The starting design is a 67-residue minibinder that lays two helices against its target, an isochorismatase-like domain-containing protein from Bacteroidales.

Target sequence: MKTLLVIDIQKELTHRAGIHKPGIFFDTVNAAIRKFREAGNTIVFIQHNSKLLEPGTHAWEIDERIDRNFIDKSIQKQHGNAFTATDLRQYLSSCGTTEVLICGMVTHQCVKATATGSVRLGYATSLLKNGHTNFHEDAAGIISRTEAALLELGVKTVDLQDINC

Starting binder sequence: MTLEDAADVIDYLAENLEFMEENGADPLEWMWLRFELEEFGDETEGVDLDEDIKEEYREAFERVQKQ

Co-folded model of the target and the binder:
Amino acid sequence: MKTLLVIDIQKELTHRAGIHKPGIFFDTVNAAIRKFREAGNTIVFIQHNSKLLEPGTHAWEIDERIDRNFIDKSIQKQHGNAFTATDLRQYLSSCGTTEVLICGMVTHQCVKATATGSVRLGYATSLLKNGHTNFHEDAAGIISRTEAALLELGVKTVDLQDINC
Amino acid sequence: MTLEDAADVIDYLAENLEFMEENGADPLEWMWLRFELEEFGDETEGVDLDEDIKEEYREAFERVQKQ
């Protein structure tokens, strides 16, 4: 069973100026969500909680441009790695998940941390090409370096067309 | 929180700190990092942390406070 993790696409982050290639990012994430949903594979939305992302606030909400149904699974986290102190691992086990595809924001923070954690837990882990972004001035460089670092850990970056649902 | 979880969290926060020092960050990003370090301290209160984790936390917290 395969799971798509959609990391922290929340209004506080998505409304910041300087998001790298936001159109491609949202289109790619939504296409992956559609592919996983049509295949009957699992999708999990992750929301980060913090003093600047308080649950129930507008800032904390998943951006409405993301194709999420209100009945889709979401998991709240307080740390960069979505597996840390959450029920994500237990939930994925209940689904029989062995493979994880990761998308969301931001590239070098929660996305990188969650991909690293996923590999350490023994999941076959991939990162969605053009499915992660950040708002740094050298966003393209951060993306390239993060993808290279994750590849060294065995995390492959996969194109939307090559997703094996 | 396990010791492995604590090590992962502090490593993540230290990486963010290094990134922000090298590349610059706005005041909200510094406030965010300070809040996450405070939460780590609260969550690990009473946990028998390894000395290297404690030292990494103390160093990170001091550097953020100077911002």

All structures and binding outcomes here come from computational prediction, and none has been measured in an assay.

Along the binder's first helix, D5 rests on target T84, V9 on target H79, Y12 on target G80, Q109 and A113, and F19 on target H108 and I142. In the connecting loop, D26 forms a salt bridge with target R16. On the second helix, W32 covers target L13 and L52, and F35 lies against target K51 and L52, while E36, E38 and E43 make polar contacts with target H48, K51 and H79, respectively. Each step is compared with the baseline, the best design so far.

## Step 1: D8S

The modeled complex suggests that D8S loosens binding to the target. In the first helix, D8 only grazes target N81 and R120, and serine keeps no lasting contact. The aspartate may offer some electrostatic attraction to the arginine even at that distance. The starting design remains the baseline.

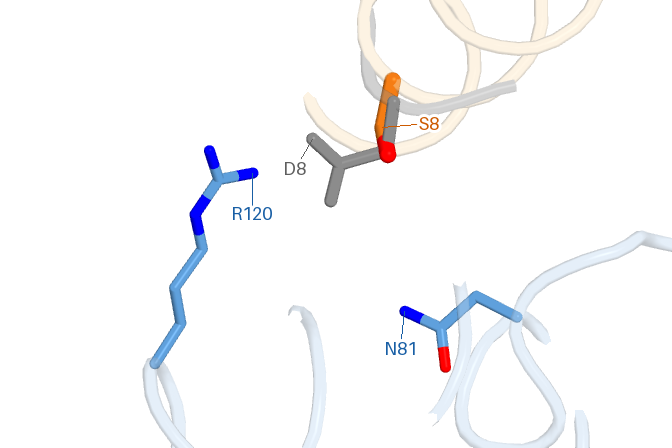
D8S beside target N81 and R120, with the old side chain in gray, the new one in orange and target residues in blue. Each close-up shows one of several predicted models, with close polar atoms joined by dashes; the discussion ignores those that don't recur across predictions.

## Step 2: E18R and E39K

Versus the baseline, the design with E18R and E39K is predicted to bind far better. Position 18, in the first helix, has no stable target contact before or after. In the second helix, E39 also had none, but K39 lies along target Q78 and hydrogen bonds to the backbone of target N49 and Q78, as suits a long side chain ending in a donor. Binder E15 also gains a salt bridge with target K112. This step alone cannot divide the credit, and both substitutions enter the baseline.

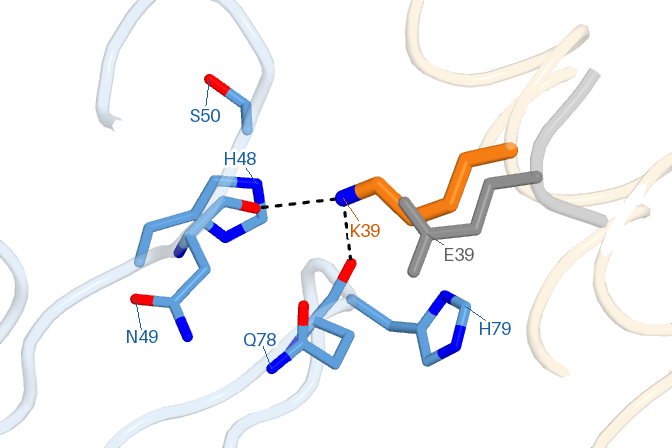
E39K with target H48, N49, S50, Q78 and H79.

## Step 3: N23F

Carrying N23F, the binder forms a weaker predicted interaction than the baseline does. At the end of the first helix, N23 only brushes target H136 and R145. F23 leans on that arginine and makes a backbone hydrogen bond to the histidine. These added contacts do not explain the loss, and N23 stays.

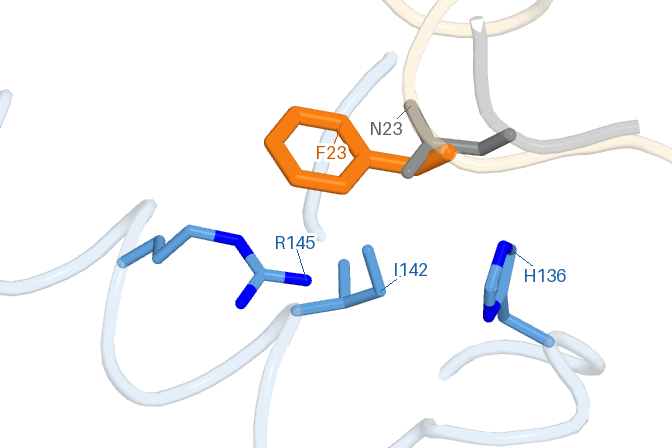
N23F with target H136, I142 and R145.

## Step 4: M20Y

M20Y yields a tighter binder in the model. The first-helix methionine has no persistent target contact, whereas tyrosine hydrogen bonds to target Q109. Its ring probably holds the hydroxyl within reach of the glutamine's amide. Y20 joins the baseline.

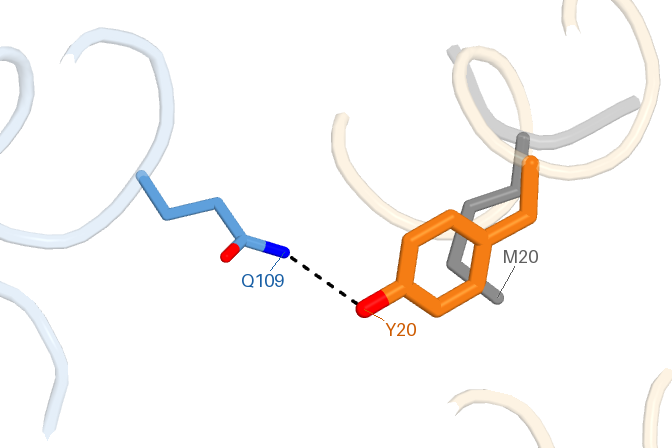
M20Y with target Q109.

## Step 5: N23E

Once N23E is introduced, the predicted interaction stays about the same. In the current baseline, N23 touches target H136 and bonds to it through the backbone. Glutamate keeps that bond and adds a salt bridge with target R145, while binder L28 loses contact with target L52. The gains and losses may cancel, and the baseline is unchanged.

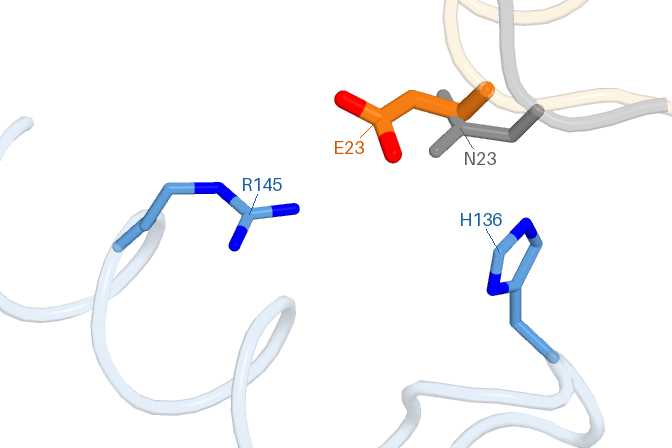
N23E with target H136 and R145.

## Step 6: E15D and Y20H

The model suggests that E15D and Y20H together leave binding essentially unchanged. The shorter D15 still pairs with target K112, but H20 scarcely reaches target Q109. Elsewhere, binder N16 hydrogen bonds to Q109, binder N23 bonds to target R145, and binder M31 replaces L28 against target L52. These neighbors may compensate for the lost tyrosine bond. Neither substitution is kept.

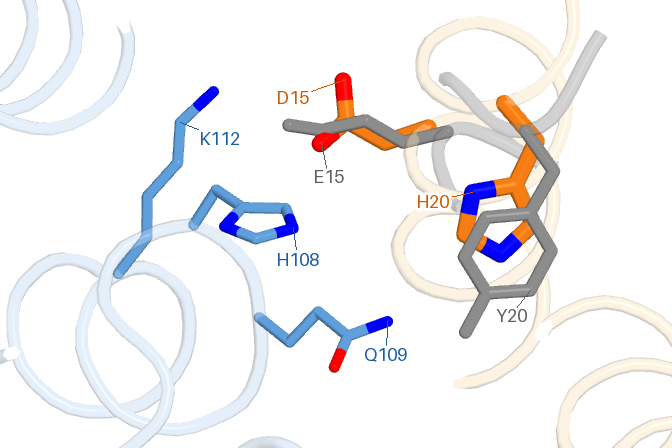
E15D and Y20H with target H108, Q109 and K112.

## Step 7: E15D and K39S

Compared with the baseline, the design with E15D and K39S is expected to bind worse. This time D15 makes only glancing contact with target K112. S39 loses the lysine's hold on target N49 and Q78, and binder L28 leaves target L52. Both new side chains may be too short, but their effects cannot be separated here. Both are discarded.

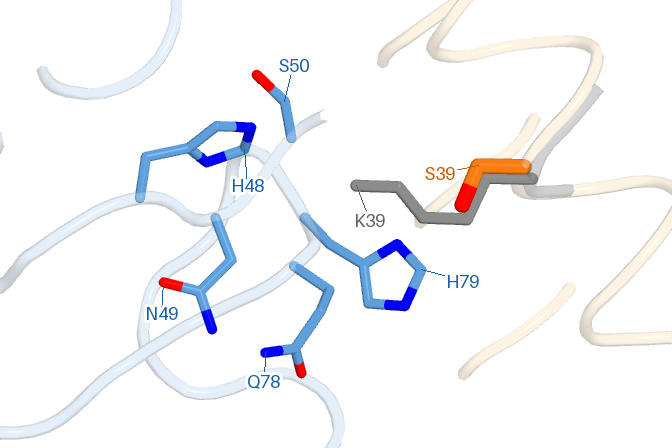
K39S with target H48, N49, S50, Q78 and H79.

## Step 8: K39E

With K39E, the computed interaction is weaker than the baseline's. Restoring the original glutamate removes the contacts with target N49 and Q78, plausibly because a carboxylate cannot donate hydrogen bonds to backbone carbonyls. This isolated reversal supports a real share for K39 in the gain at step 2. The lysine stays.

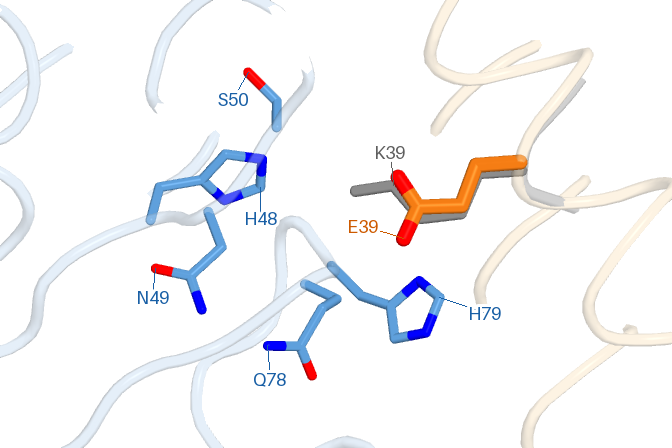
K39E with target H48, N49, S50, Q78 and H79.

## Step 9: E15I

E15I gives a looser binder in the prediction. The salt bridge with target K112 disappears, and isoleucine finds no stable contact in its place. This first-helix position seems to need a negative charge that reaches the lysine, so E15 is retained.

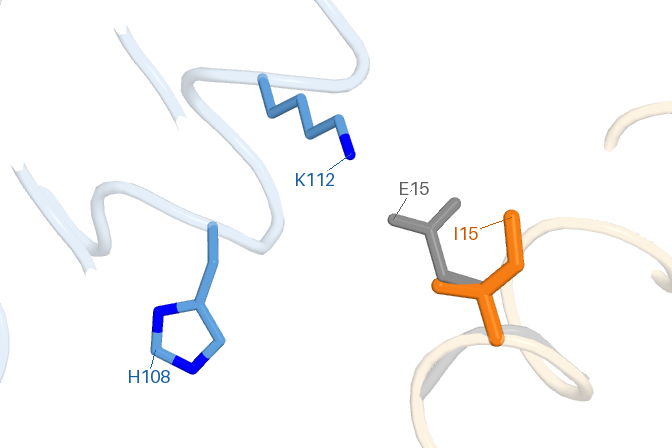
E15I with target H108 and K112.

## Step 10: F35V

When F35V is introduced, the modeled interaction weakens sharply. Valine loses the ring's packing against target K51 and L52. Further along the same helix, binder E36 loses its hydrogen bond to target H48, E38 its salt bridge with target K51, and K39 its bond to target N49. Binder N16 does gain a bond to target Q109. The ring appears to seat the second helix so that its polar neighbors can engage, and F35 stays.

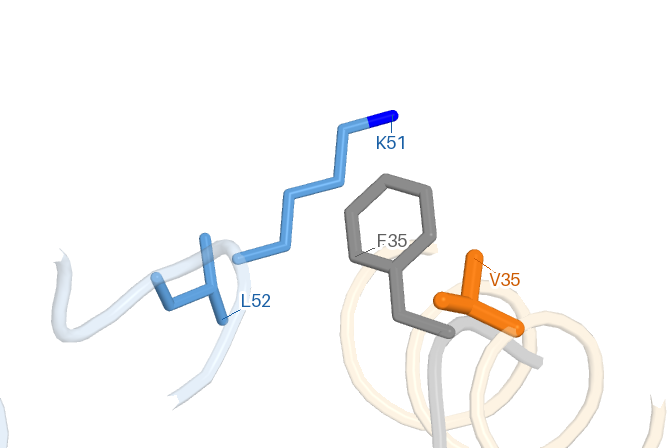
F35V with target K51 and L52.

## Step 11: L28W

The modeled complex indicates that L28W tightens binding. Near the start of the second helix, leucine touches only target L52. Tryptophan spreads across target E12, L13, R16, L52 and F135 and hydrogen bonds to that glutamate. Binder W32 also gains packing on target H48 and L53. A broad ring with an NH donor seems well matched to this mixed polar and hydrophobic patch. W28 enters the baseline.

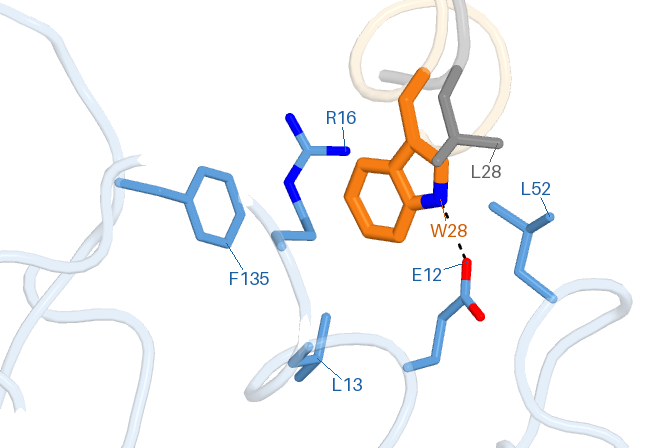
L28W with target E12, L13, R16, L52 and F135.

## Step 12: E43H

Against the baseline, the E43H design is predicted to bind about equally well. In the second helix, histidine preserves the hydrogen bond to target H79 and adds packing on target Q78 and H79. The bond apparently does not require a negative charge. With no clear gain, E43 remains.

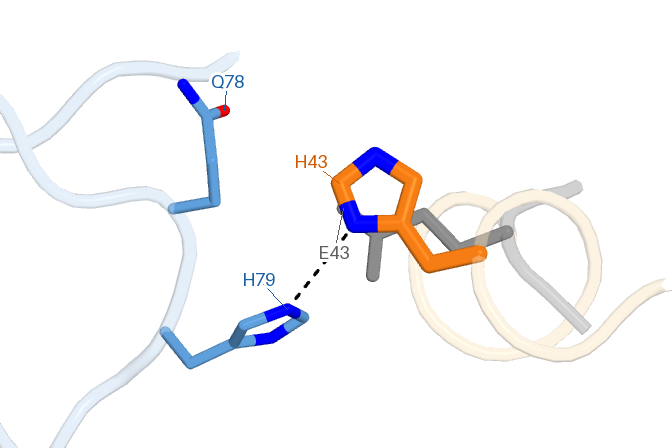
E43H with target Q78 and H79.

## Step 13: E43D

Carrying E43D, the binder makes a weaker modeled interaction than the baseline. Aspartate loses the bond to target H79, although binder D8 and N16 gain hydrogen bonds to target T84 and Q109, and binder W32 now touches target L13. Since glutamate and histidine both work here, insufficient reach is the likely problem. The substitution is dropped.

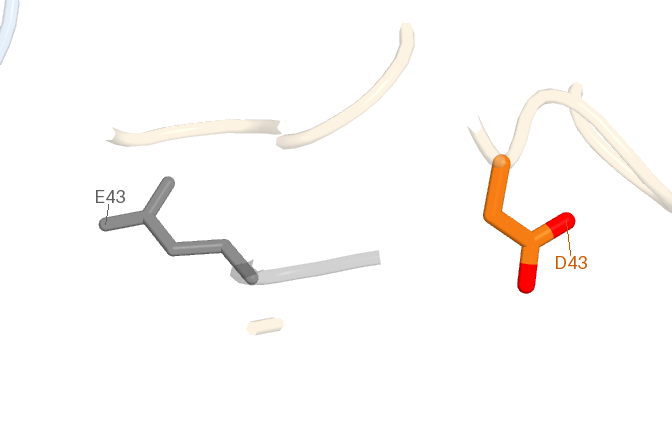
E43D, with the old binder overlaid on the new pose and no target residue near enough to draw.

## Step 14: W32F

W32F yields a binder computed to be roughly equivalent to the baseline. Phenylalanine keeps the second helix's contacts with target H48, L52 and L53 and adds target S50. Binder Y12 gains a bond to the backbone of target C110 and binder N16 settles against target Q109, while W28 loses target F135. A smaller aromatic ring seems sufficient, but the baseline keeps W32.

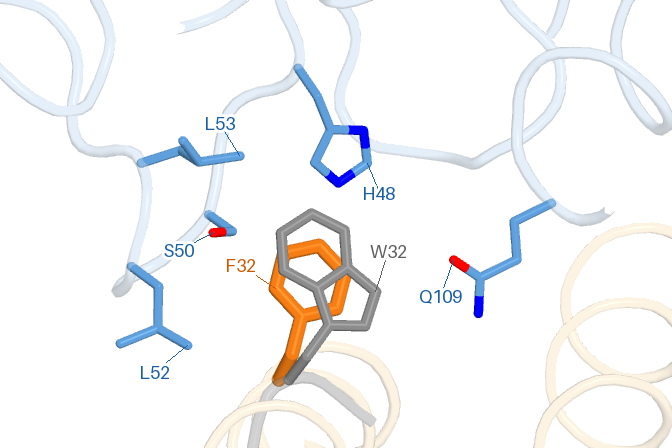
W32F with target H48, S50, L52, L53 and Q109.

## Step 15: G24Y

With G24Y in place, the predicted interaction persists largely unaltered. The loop glycine just skims target H136. Y24 bonds to that histidine through its backbone, while binder N23 loses the equivalent bond. The contact merely shifts along the chain, and G24 stays.

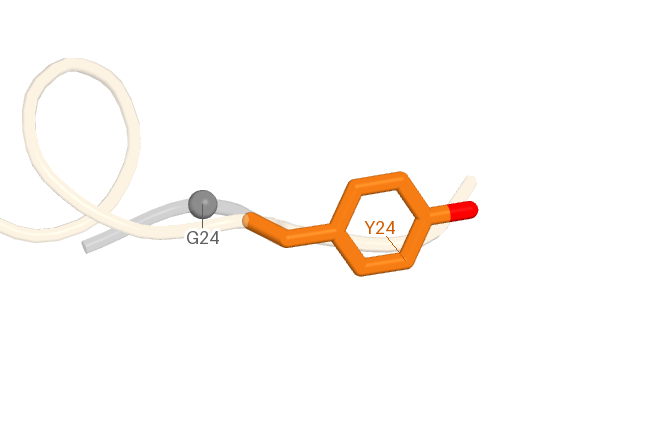
G24Y, with no target residue near enough to draw.

## Step 16: F35H

The model suggests that F35H makes little difference to binding. Histidine lies against target K51 and L52 as phenylalanine does. Considered alongside valine, this implies that a flat ring matters more here than hydrophobicity alone. The baseline keeps F35.

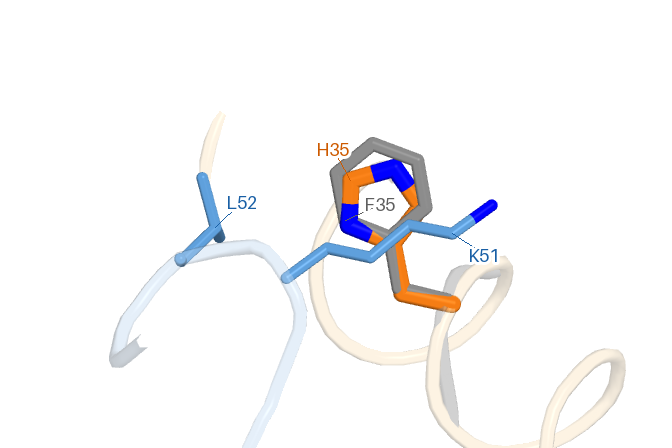
F35H with target K51 and L52.

## What the predictions favor

The best design is the one from step 11, carrying E18R, M20Y, L28W and E39K. It is predicted to bind far better than the start, with a confidently modeled interface.

Final binder sequence: MTLEDAADVIDYLAENLRFYEENGADPWEWMWLRFELEKFGDETEGVDLDEDIKEEYREAFERVQKQ

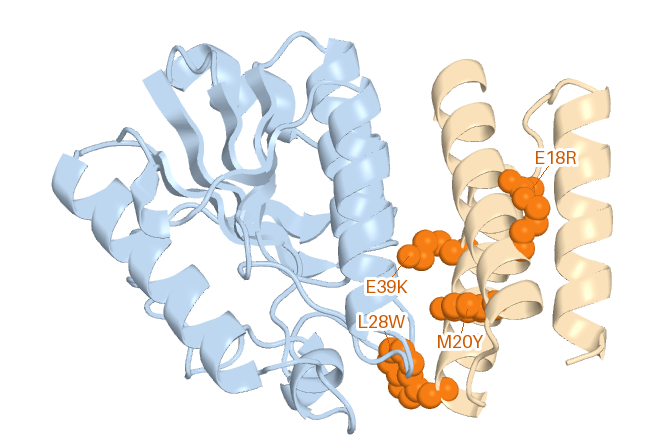
The whole final complex, with the target in pale blue, the binder in pale orange and side chains that differ from the start as orange spheres.

The predictions favor a row of rings on the binder's second helix, around target L52: tryptophan at 28, tryptophan or phenylalanine at 32, and phenylalanine or histidine at 35. Beside them, they favor lysine at 39 for the backbone of target N49 and Q78, and glutamate or histidine at 43 for target H79.

On the first helix, they favor aspartate over serine at 8, an acid at 15 facing target K112, and tyrosine at 20 bonding to target Q109. Binder Y12, F19, D26, E36 and E38 also support the modeled interface, but were never varied, and R18 was never tested alone.

The substitutions to avoid are mainly those that shorten a side chain out of contact, such as valine at 35 or aspartate at 43, and those that remove a matching charge or donor, such as isoleucine at 15 or glutamate at 39. Extra contacts alone are not enough: phenylalanine at 23 adds them yet lowers predicted binding, and glutamate there brings no gain.